# A nanobody against a Hyphomonadaceae monooxygenase

A proline sits where a loop enters a strand on the antibiotic biosynthesis monooxygenase from Hyphomonadaceae, offering a nonpolar ring and a backbone carbonyl beside a helical surface. The starting nanobody meets this site with CDR2 and CDR3.

Target sequence: MIGVTAKLEIQDGKQEEFEAIAKELVAKVNANEEGCLMYQLFKTQNSKTSYVFMEQYNSIDAIITHGKTEYFQAAQQKLGGCLAGAPVIEMHDLIG

Starting nanobody: EVQLVESGGRLVRTGGSLRLSCAASGLTVSDYSMSWFRQAPGKEREVVADITAIIGFPWHADFVKGRFTISRDNAKNTVYLQMNSLKPEDTAVYYCARRHPTDPTKADHWGQGTQVTVSS

The predicted pose of the binder on its target:
């Protein structure tokens, strides 16, 4: 069991575009990826432009599979245009 | 022991292209976010491009967007920076780095750097 936090900074003025693309991605991941146990987008409180994806996978192979899906690759292409900085990705072991 | 060894930096003309390579040993490049930084004379190091752990999601700074492309070859354990449409302002020492886990403007391990010089 692996947790993933992906923190994204979004260009000011692109939040609606980002959220539309990201919400569609969230729906497709949850509908299609059996190895993904949680995939949800959060907007960071008290922030205009900061977001975090909170994710949980059965294995590293499930994460690799997620990255190869057609809908993730399509979303990645569109989301890249919305970013204000490099994503911060952290991997977490399940403890409890 | 972690080592990051950059290569490919040289003198090129304005409008030219160059590919930098970063060969890693002592770490697997796909396990970490990896970055290219640059430092021009009299300036602070600045992040140019980043590629995330595992999935390999690329990001590029606005000042190089559309001209530079970060990529990764996991079989060769190597990170690349393809630089096109080079300008004199791109003259700098370019560093490969293992990116700091929580601050994308910092790194916790650096290569030695490779000099890129763009002539007018």
């Amino acid at each position: 069991m692996i947790g993933v936090t992906a923190k994204l900074e979004i260009q000011d003025g692109k939040q609606e575009e980002f959220e539309a693309i990201a919400k569609e991605l969230v729906a497709k991941v949850n509908a299609n990826e059996e190895g993904c146990l949680m995939y949800q987008l959060f907007k960071t409180q008290n922030s205009k432009t900061s977001y975090v994806f909170m994710e949980q996978y059965n294995s590293i192979d499930a994460i690799i599979t997620h990255g190869k899906t057609e809908y993730f690759q399509a979303a990645q292409q569109k989301l890249g245009g919305c970013l204000a900085g490099a994503p911060v990705i952290e991997m977490h072991d399940l403890i409890g | 022991e972690v080592q990051l060894v950059e290569s490919g930096g040289r003198l090129v003309r304005t409008g030219g292209s160059l590919r930098l390579s970063c060969a890693a040993s002592g770490l697997t490049v796909s396990d970490y976010s990896m970055s290219w930084f640059r430092q021009a004379p009299g300036k602070e190091r600045e992040v140019v491009a980043d590629i995330t752990a595992i999935i390999g999601f690329p990001w590029h700074a606005d000042f190089v967007k559309g001209r530079f492309t970060i990529s990764r070859d996991n079989a060769k354990n190597t990170v690349y920076l393809q630089m096109n449409s080079l300008k004199p302002e791109d003259t700098a020492v370019y560093y490969c780095a293992r990116r700091h886990p929580t601050d994308p403007t910092k790194a916790d391990h650096w290569g030695q750097g490779t000099q890129v010089t763009v002539s007018s």

Each chain is numbered sequentially, without an antibody numbering scheme, which makes the target's proline P87. Every structure, gain and loss described here is computed rather than measured. Each variant is made from the best design so far, the incumbent, and compared with it.

## CDR2 beside the target's Q76

The first mutation is P58R, at a CDR2 proline that rests against target Q76. It is computed to be favorable and is carried forward. The backbone of R58 hydrogen-bonds to Q76, while binder I55 loses contact with target G67. Arginine supplies both a backbone NH, which proline lacks, and a long cationic side chain, and either may contribute.

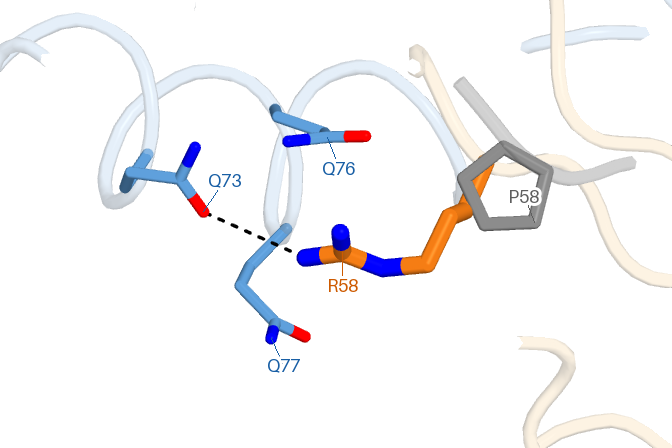
P58R near target Q73, Q76 and Q77, with the old side chain gray, the new one orange and target residues blue. Here and below, any dashes link polar atoms that lie close in one sampled model; only those that persist from model to model count as bonds in the text.

F57T and T102S come next. Binder F57 lies against target Q76, L83 and P87, whereas T102 only grazes target V88 and E90. The pair is computed to be strongly unfavorable. No reliable binding mode emerges, plausibly because threonine cannot fill the ring's space, though neither mutation is isolated.

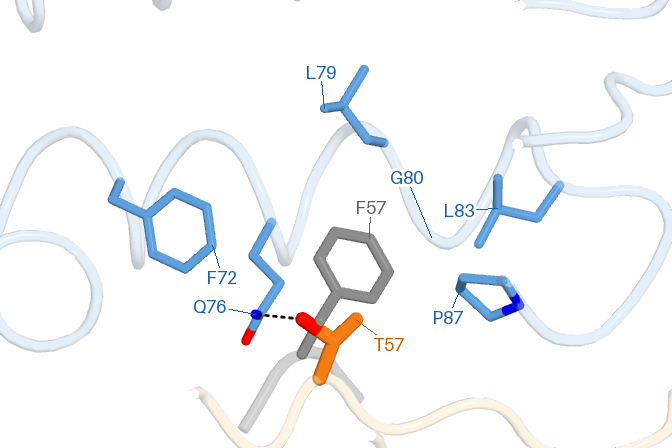
F57T among target F72, Q76, L83 and P87.

## The target's loop, strand and neighboring helices

P104L replaces a CDR3 proline seated on target A86 and V88. This mutation is computed to be highly unfavorable. Leucine keeps the A86 contact but loses V88, suggesting that the compact proline ring fits better or holds CDR3 in a useful shape.

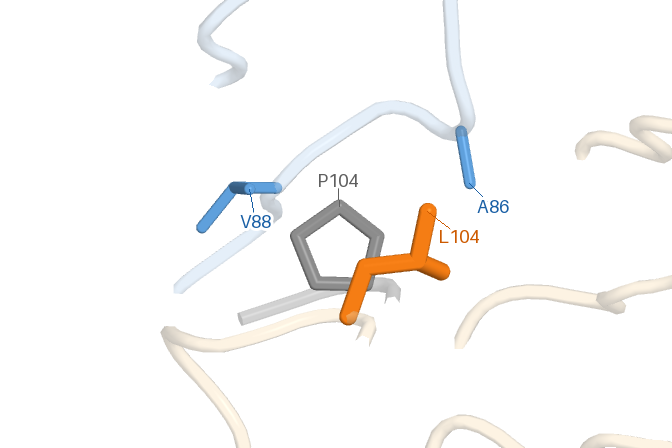
P104L beside target A86 and V88.

One variant combines A53L, I55F, W59Y and P101L. Binder A53 and P101 brush target M91 and V88, respectively, and I55 meets target I63 and F72. W59 covers target L83, G85 and A86 and hydrogen-bonds to the G85 backbone. The set is computed to be strongly unfavorable, and the nanobody cannot be placed with confidence. Crowding near the helices or loss of the broad indole could be responsible.

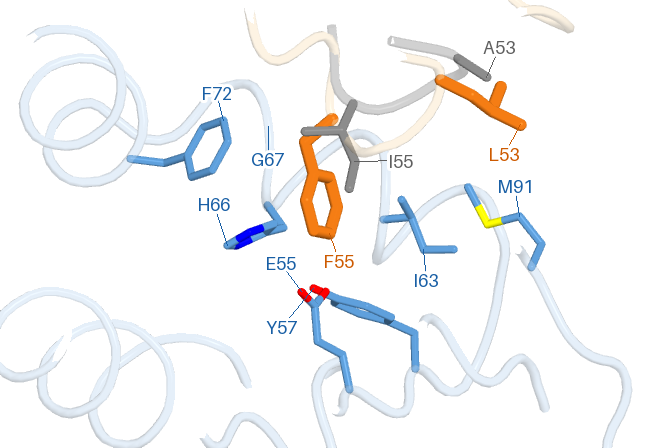
I55F and A53L, laid onto the earlier design's pose, near target I63, F72 and M91.

D50F and P104W put aromatic rings at two binder positions that touch target A86, with P104 also reaching target V88. Together they are computed to be very unfavorable. The model settles on no dependable complex, perhaps because there is too little room around A86.

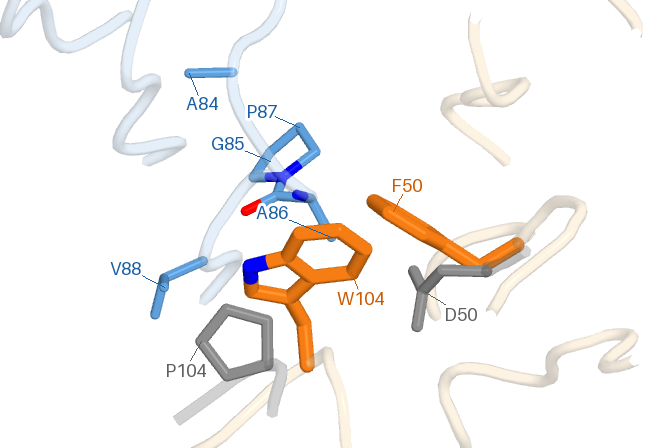
P104W and D50F along target A84 to V88.

S33N, T52D, I55V and the reversion R58P arrive together. Binder S33 has no stable partner, T52 contacts target P87 and I89, I55 contacts target I63 and F72, and R58 bonds to target Q76. The variant is computed to be unfavorable by a wide margin, with its docking left uncertain. A carboxylate against nonpolar P87 and I89 is one possible cost among several.

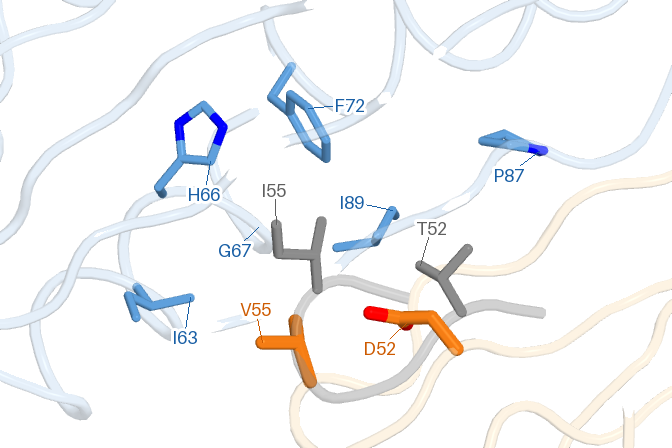
I55V and T52D with target I63, F72, P87 and I89.

R58I is paired with T102S, changing the residue whose backbone bonds to target Q76 and one that skims target V88 and E90. The result is computed to be strongly unfavorable. Yet I58 keeps the bond and also leans on Q76, while S102 retains its light contacts. These contacts do not explain the loss, but the backbone bond is evidently not sufficient.

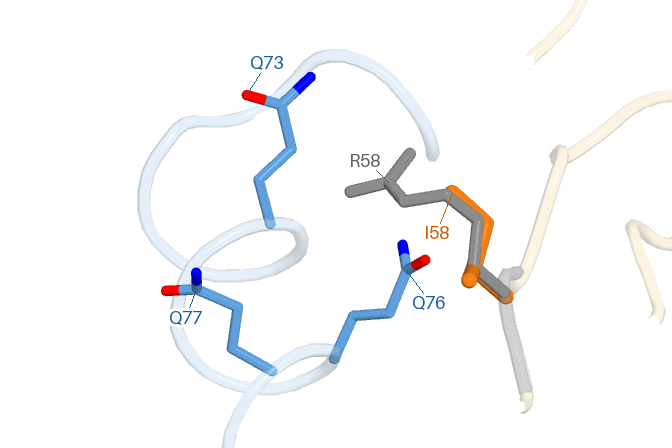
R58I beside target Q73, Q76 and Q77.

F57Y adds a hydroxyl to the binder ring that lies on target Q76, L83 and P87. The addition is computed to be highly unfavorable. Tyrosine keeps those partners, but binder T52 loses target P87. The hydroxyl may be hard to accommodate in this largely nonpolar recess, nudging CDR2 aside.

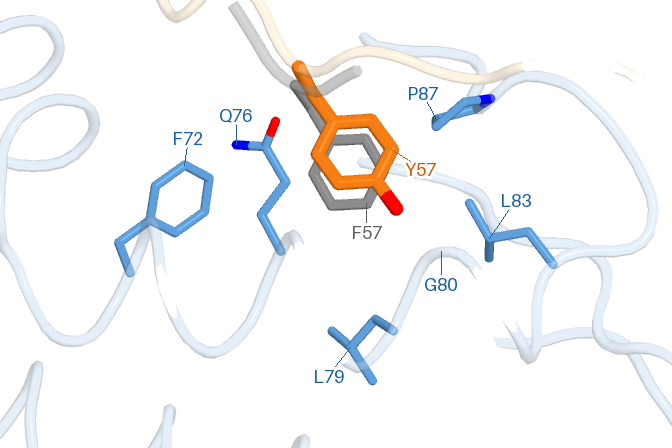
F57Y among target Q76, L79, L83 and P87.

G56H and R99M alter a CDR2 glycine just within reach of target Q76 and a CDR3 arginine hydrogen-bonded to the target's P87 backbone. This pair is computed to be strongly unfavorable and yields no trustworthy structure. Methionine's side chain cannot donate that bond, and histidine may strain the CDR2 turn.

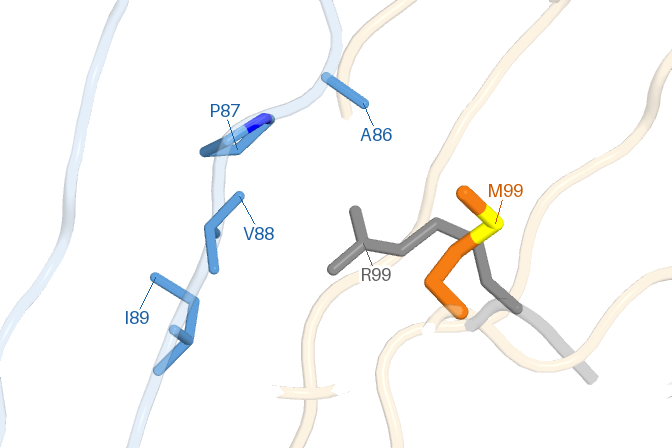
R99M facing target A86, P87, V88 and I89.

## CDR1 and the interface rim

V29I, M34I, A53S and H100L fall at the margins. Of the original binder residues, only A53 has even a faint steady contact, with target M91. The combination is computed to be favorable and becomes the incumbent. None of the new residues engages the target steadily, and binder W59 loses its bond to the target's G85 backbone. The contacts leave the gain unexplained, although altered support for the loops is possible.

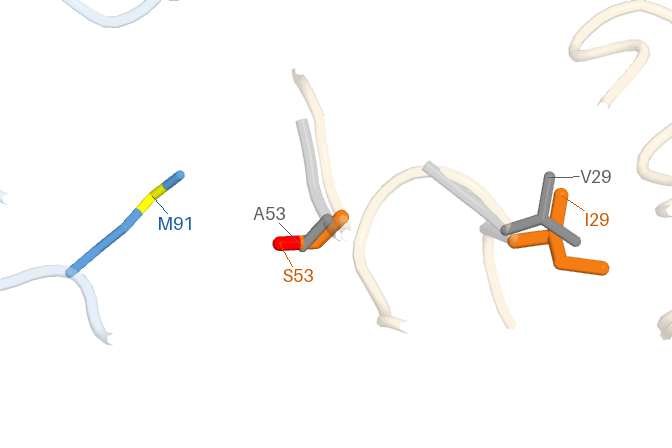
A53S and V29I, with target M91.

## The CDR2 and CDR3 contact surface

I55V and R58P shorten the side chain touching target I63, G67 and F72 and replace the arginine bonded to target Q76. The variant is computed to be very unfavorable. V55 keeps its partners, but P58 rests on Q76 without the bond. Binder F57 loses target L79, G80 and P87, while binder W59 picks up P87, suggesting that the pair unseats the phenyl ring.

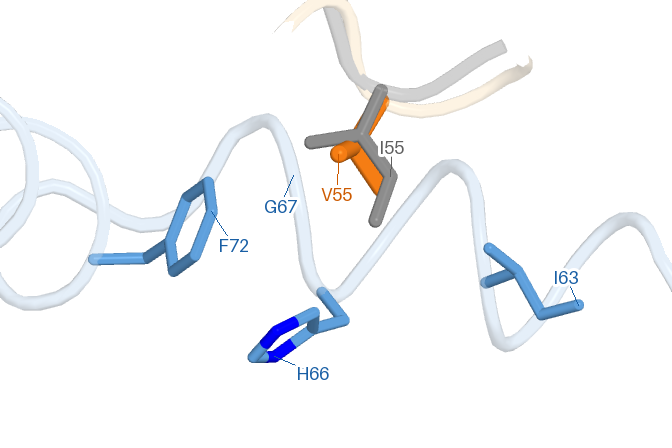
I55V against target I63, G67 and F72.

R58D alone reverses the charge of the residue whose backbone bonds to target Q76. The reversal is computed to be strongly unfavorable, and no convincing complex remains. Aspartate also has a backbone NH, so the side chain's charge, reach or effect on loop shape probably matters.

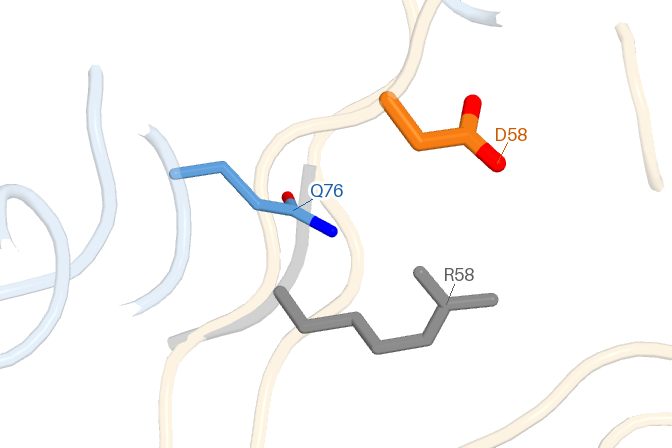
R58D, laid onto the earlier design's pose, beside target Q76.

S53T, I54V, P101L and P104Q span both loops. Binder S53 has no steady partner, I54 meets target I60, I63 and M91, P101 grazes target V88 and I89, and P104 sits on target A86 and V88. The set is computed to be highly unfavorable. V54 and Q104 keep the old partners, and new contacts appear: T53 with target I89, L101 with target E90, and a Q104 hydrogen bond to the target's A86 backbone. Elsewhere, binder F57 trades target G80 for F72, and target P87 loses binder T52 but gains W59. Added contacts may not repay the loss of two loop-stiffening prolines.

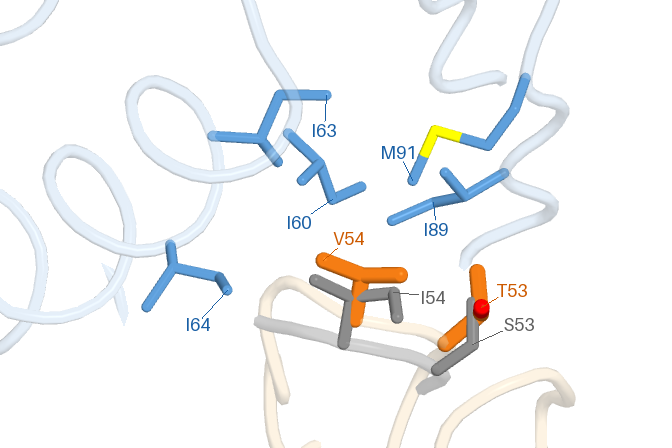
I54V and S53T near target I60, I63, I89 and M91.

## The CDR1 flank

Y32H and S33D change adjacent binder residues with no lasting target contact. They are computed to be favorable, and both join the incumbent. Neither new side chain finds a steady partner, and binder I54 loses target I60. With no direct contact to explain the gain, an effect on loop shape or electrostatics remains conjecture.

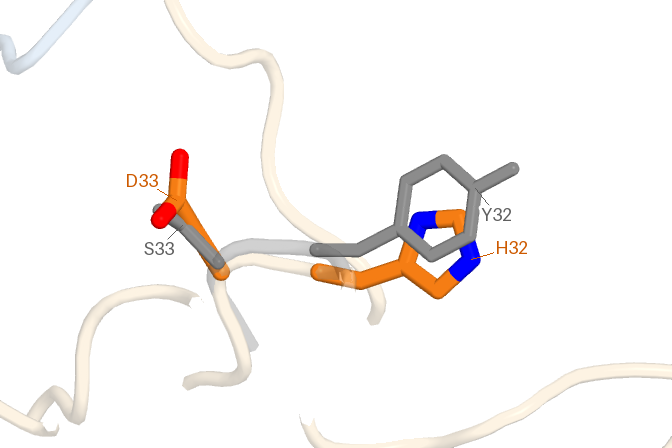
Y32H and S33D, with no target residue close enough to draw.

## Around the target's F72, P87 and M91

I55N, F57N, P101I and P104D form the next variant. Binder I55 touches target I63 and F72, and F57 nestles among target Q76, L79, G80, L83 and P87. P101 skims target V88 and I89, and P104 meets target A86 and V88. The combination is computed to be strongly unfavorable, leaving no well-defined binding mode. Polar groups are probably poor substitutes on these mostly nonpolar surfaces.

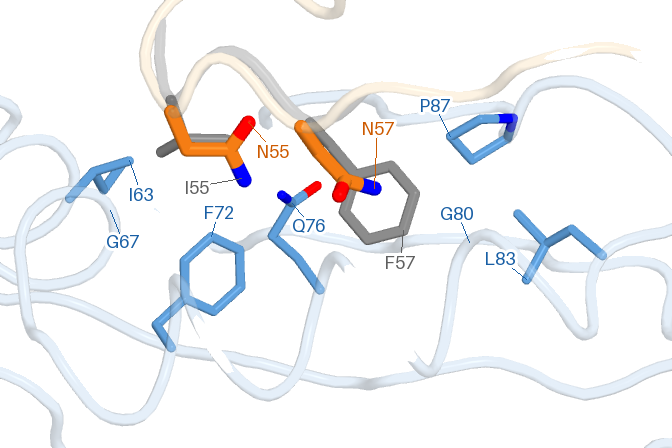
F57N and I55N, laid onto the earlier design's pose, near target I63, F72, L83 and P87.

I54Y enlarges the binder residue touching target M91, while R99E replaces the arginine bonded to the target's P87 backbone. Their joint effect is computed to be very unfavorable, and the placement becomes unreliable. A glutamate carboxylate cannot donate to a carbonyl, and tyrosine may be too bulky.

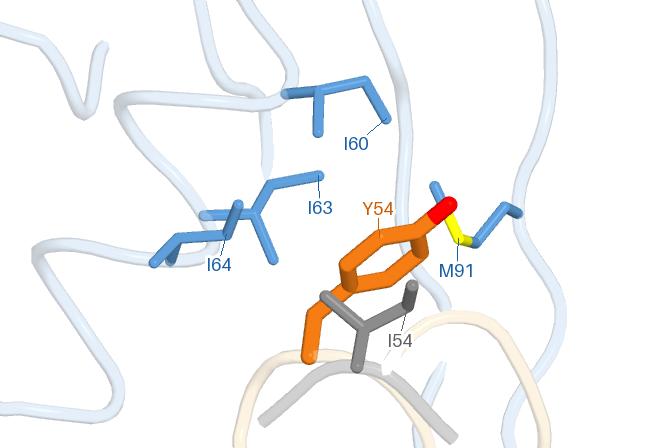
I54Y beside target I60, I63, I64 and M91.

T52I, I54F, I55L and R58Y all lie in CDR2. T52 contacts target P87 and I89, I54 target M91, and I55 target I63 and F72. R58 now hydrogen-bonds to target Q73 as well as Q76. This variant is computed to be highly unfavorable, with no credible docking. Nonpolar character may be insufficient without matching shape, though losing arginine could also account for the result.

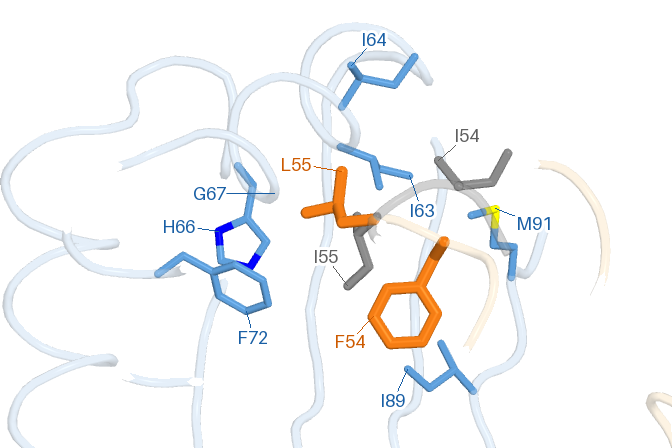
I55L and I54F, laid onto the earlier design's pose, near target I63, F72 and M91.

D33N and R58P remove two binder charges, one without a steady partner and one on the residue bonded to target Q73 and Q76. The pair is computed to be strongly unfavorable. P58 touches Q76 but makes neither bond. Binder W59 shifts its hydrogen bond from the backbone of target L83 to that of G85, and binder I54 gains target I63. The loss of arginine is the likelier cause, given the other variants at position 58.

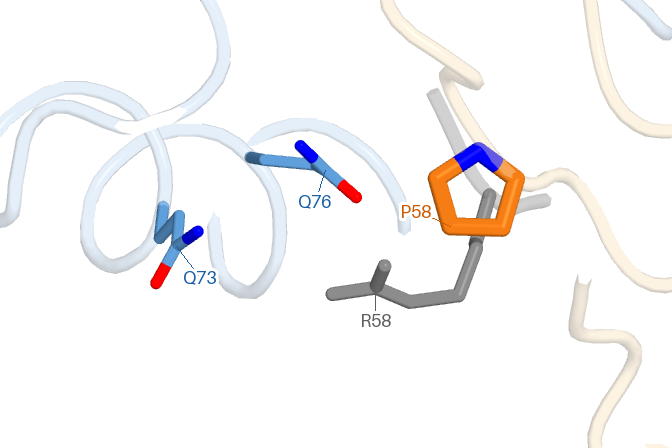
R58P beside target Q73 and Q76.

D50P, F57L, R58L and P104L are introduced together. Binder D50 touches target A86, F57 fills the recess between target Q76 and P87, R58 bonds to target Q73 and Q76, and P104 covers target A86 and V88. The variant is computed to be unfavorable by a large margin. No clear complex is predicted, and several disturbed contacts could share the blame.

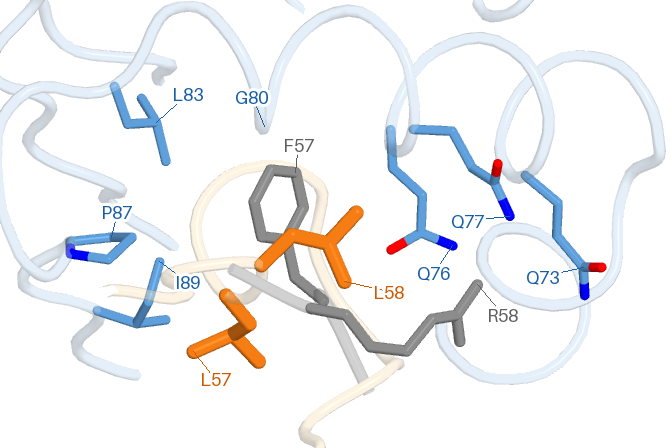
F57L and R58L with target Q73, Q76, L83 and P87.

## The whole interface

The best design carries V29I, Y32H, S33D, M34I, A53S, P58R and H100L. It is computed to be far more favorable than the start, and its interface is confidently predicted.

Final nanobody: EVQLVESGGRLVRTGGSLRLSCAASGLTISDHDISWFRQAPGKEREVVADITSIIGFRWHADFVKGRFTISRDNAKNTVYLQMNSLKPEDTAVYYCARRLPTDPTKADHWGQGTQVTVSS

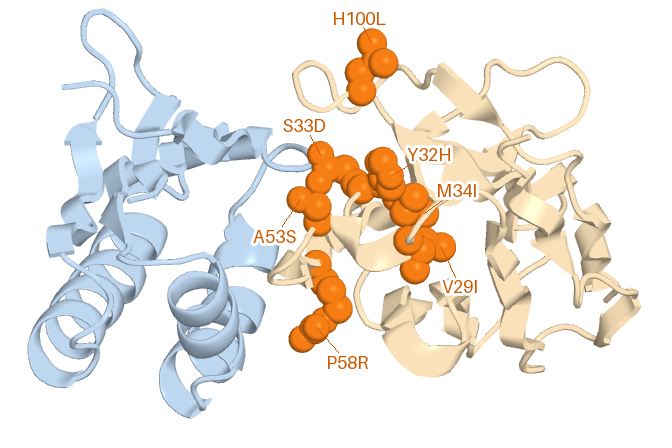
The final complex, with the target pale blue, the binder pale orange and side chains that differ from the start as orange spheres.

The predictions favor a closely fitted nonpolar center. Binder position 57 suits phenylalanine, set among target Q76, L79, G80, L83 and P87, and position 104 suits proline, against target A86 and V88. At the polar edge, position 58 favors arginine, bonded to target Q73 and Q76. Single mutations support each of these preferences.

Other preferences rest on modelled contacts and combined mutations: tryptophan at 59 over the target loop from L83 to A86, arginine at 99 donating to the target's P87 backbone, and D50 beside target A86. The binder's β-branched T52, I54 and I55 cover target P87, I89, M91, I63 and F72. Framework D62 and K65 bond to target Q11 and the G81 backbone, respectively, with K65 near the like charge of target K14, but neither position is tested.

The predictions disfavor a hydroxyl on the ring at 57, an acid or proline at 58, and leucine at 104, along with combinations that add bulk or polarity to the nonpolar contacts or remove R99. They favor keeping this center intact and seeking gains around it, in CDR1 and at loop positions with little direct contact.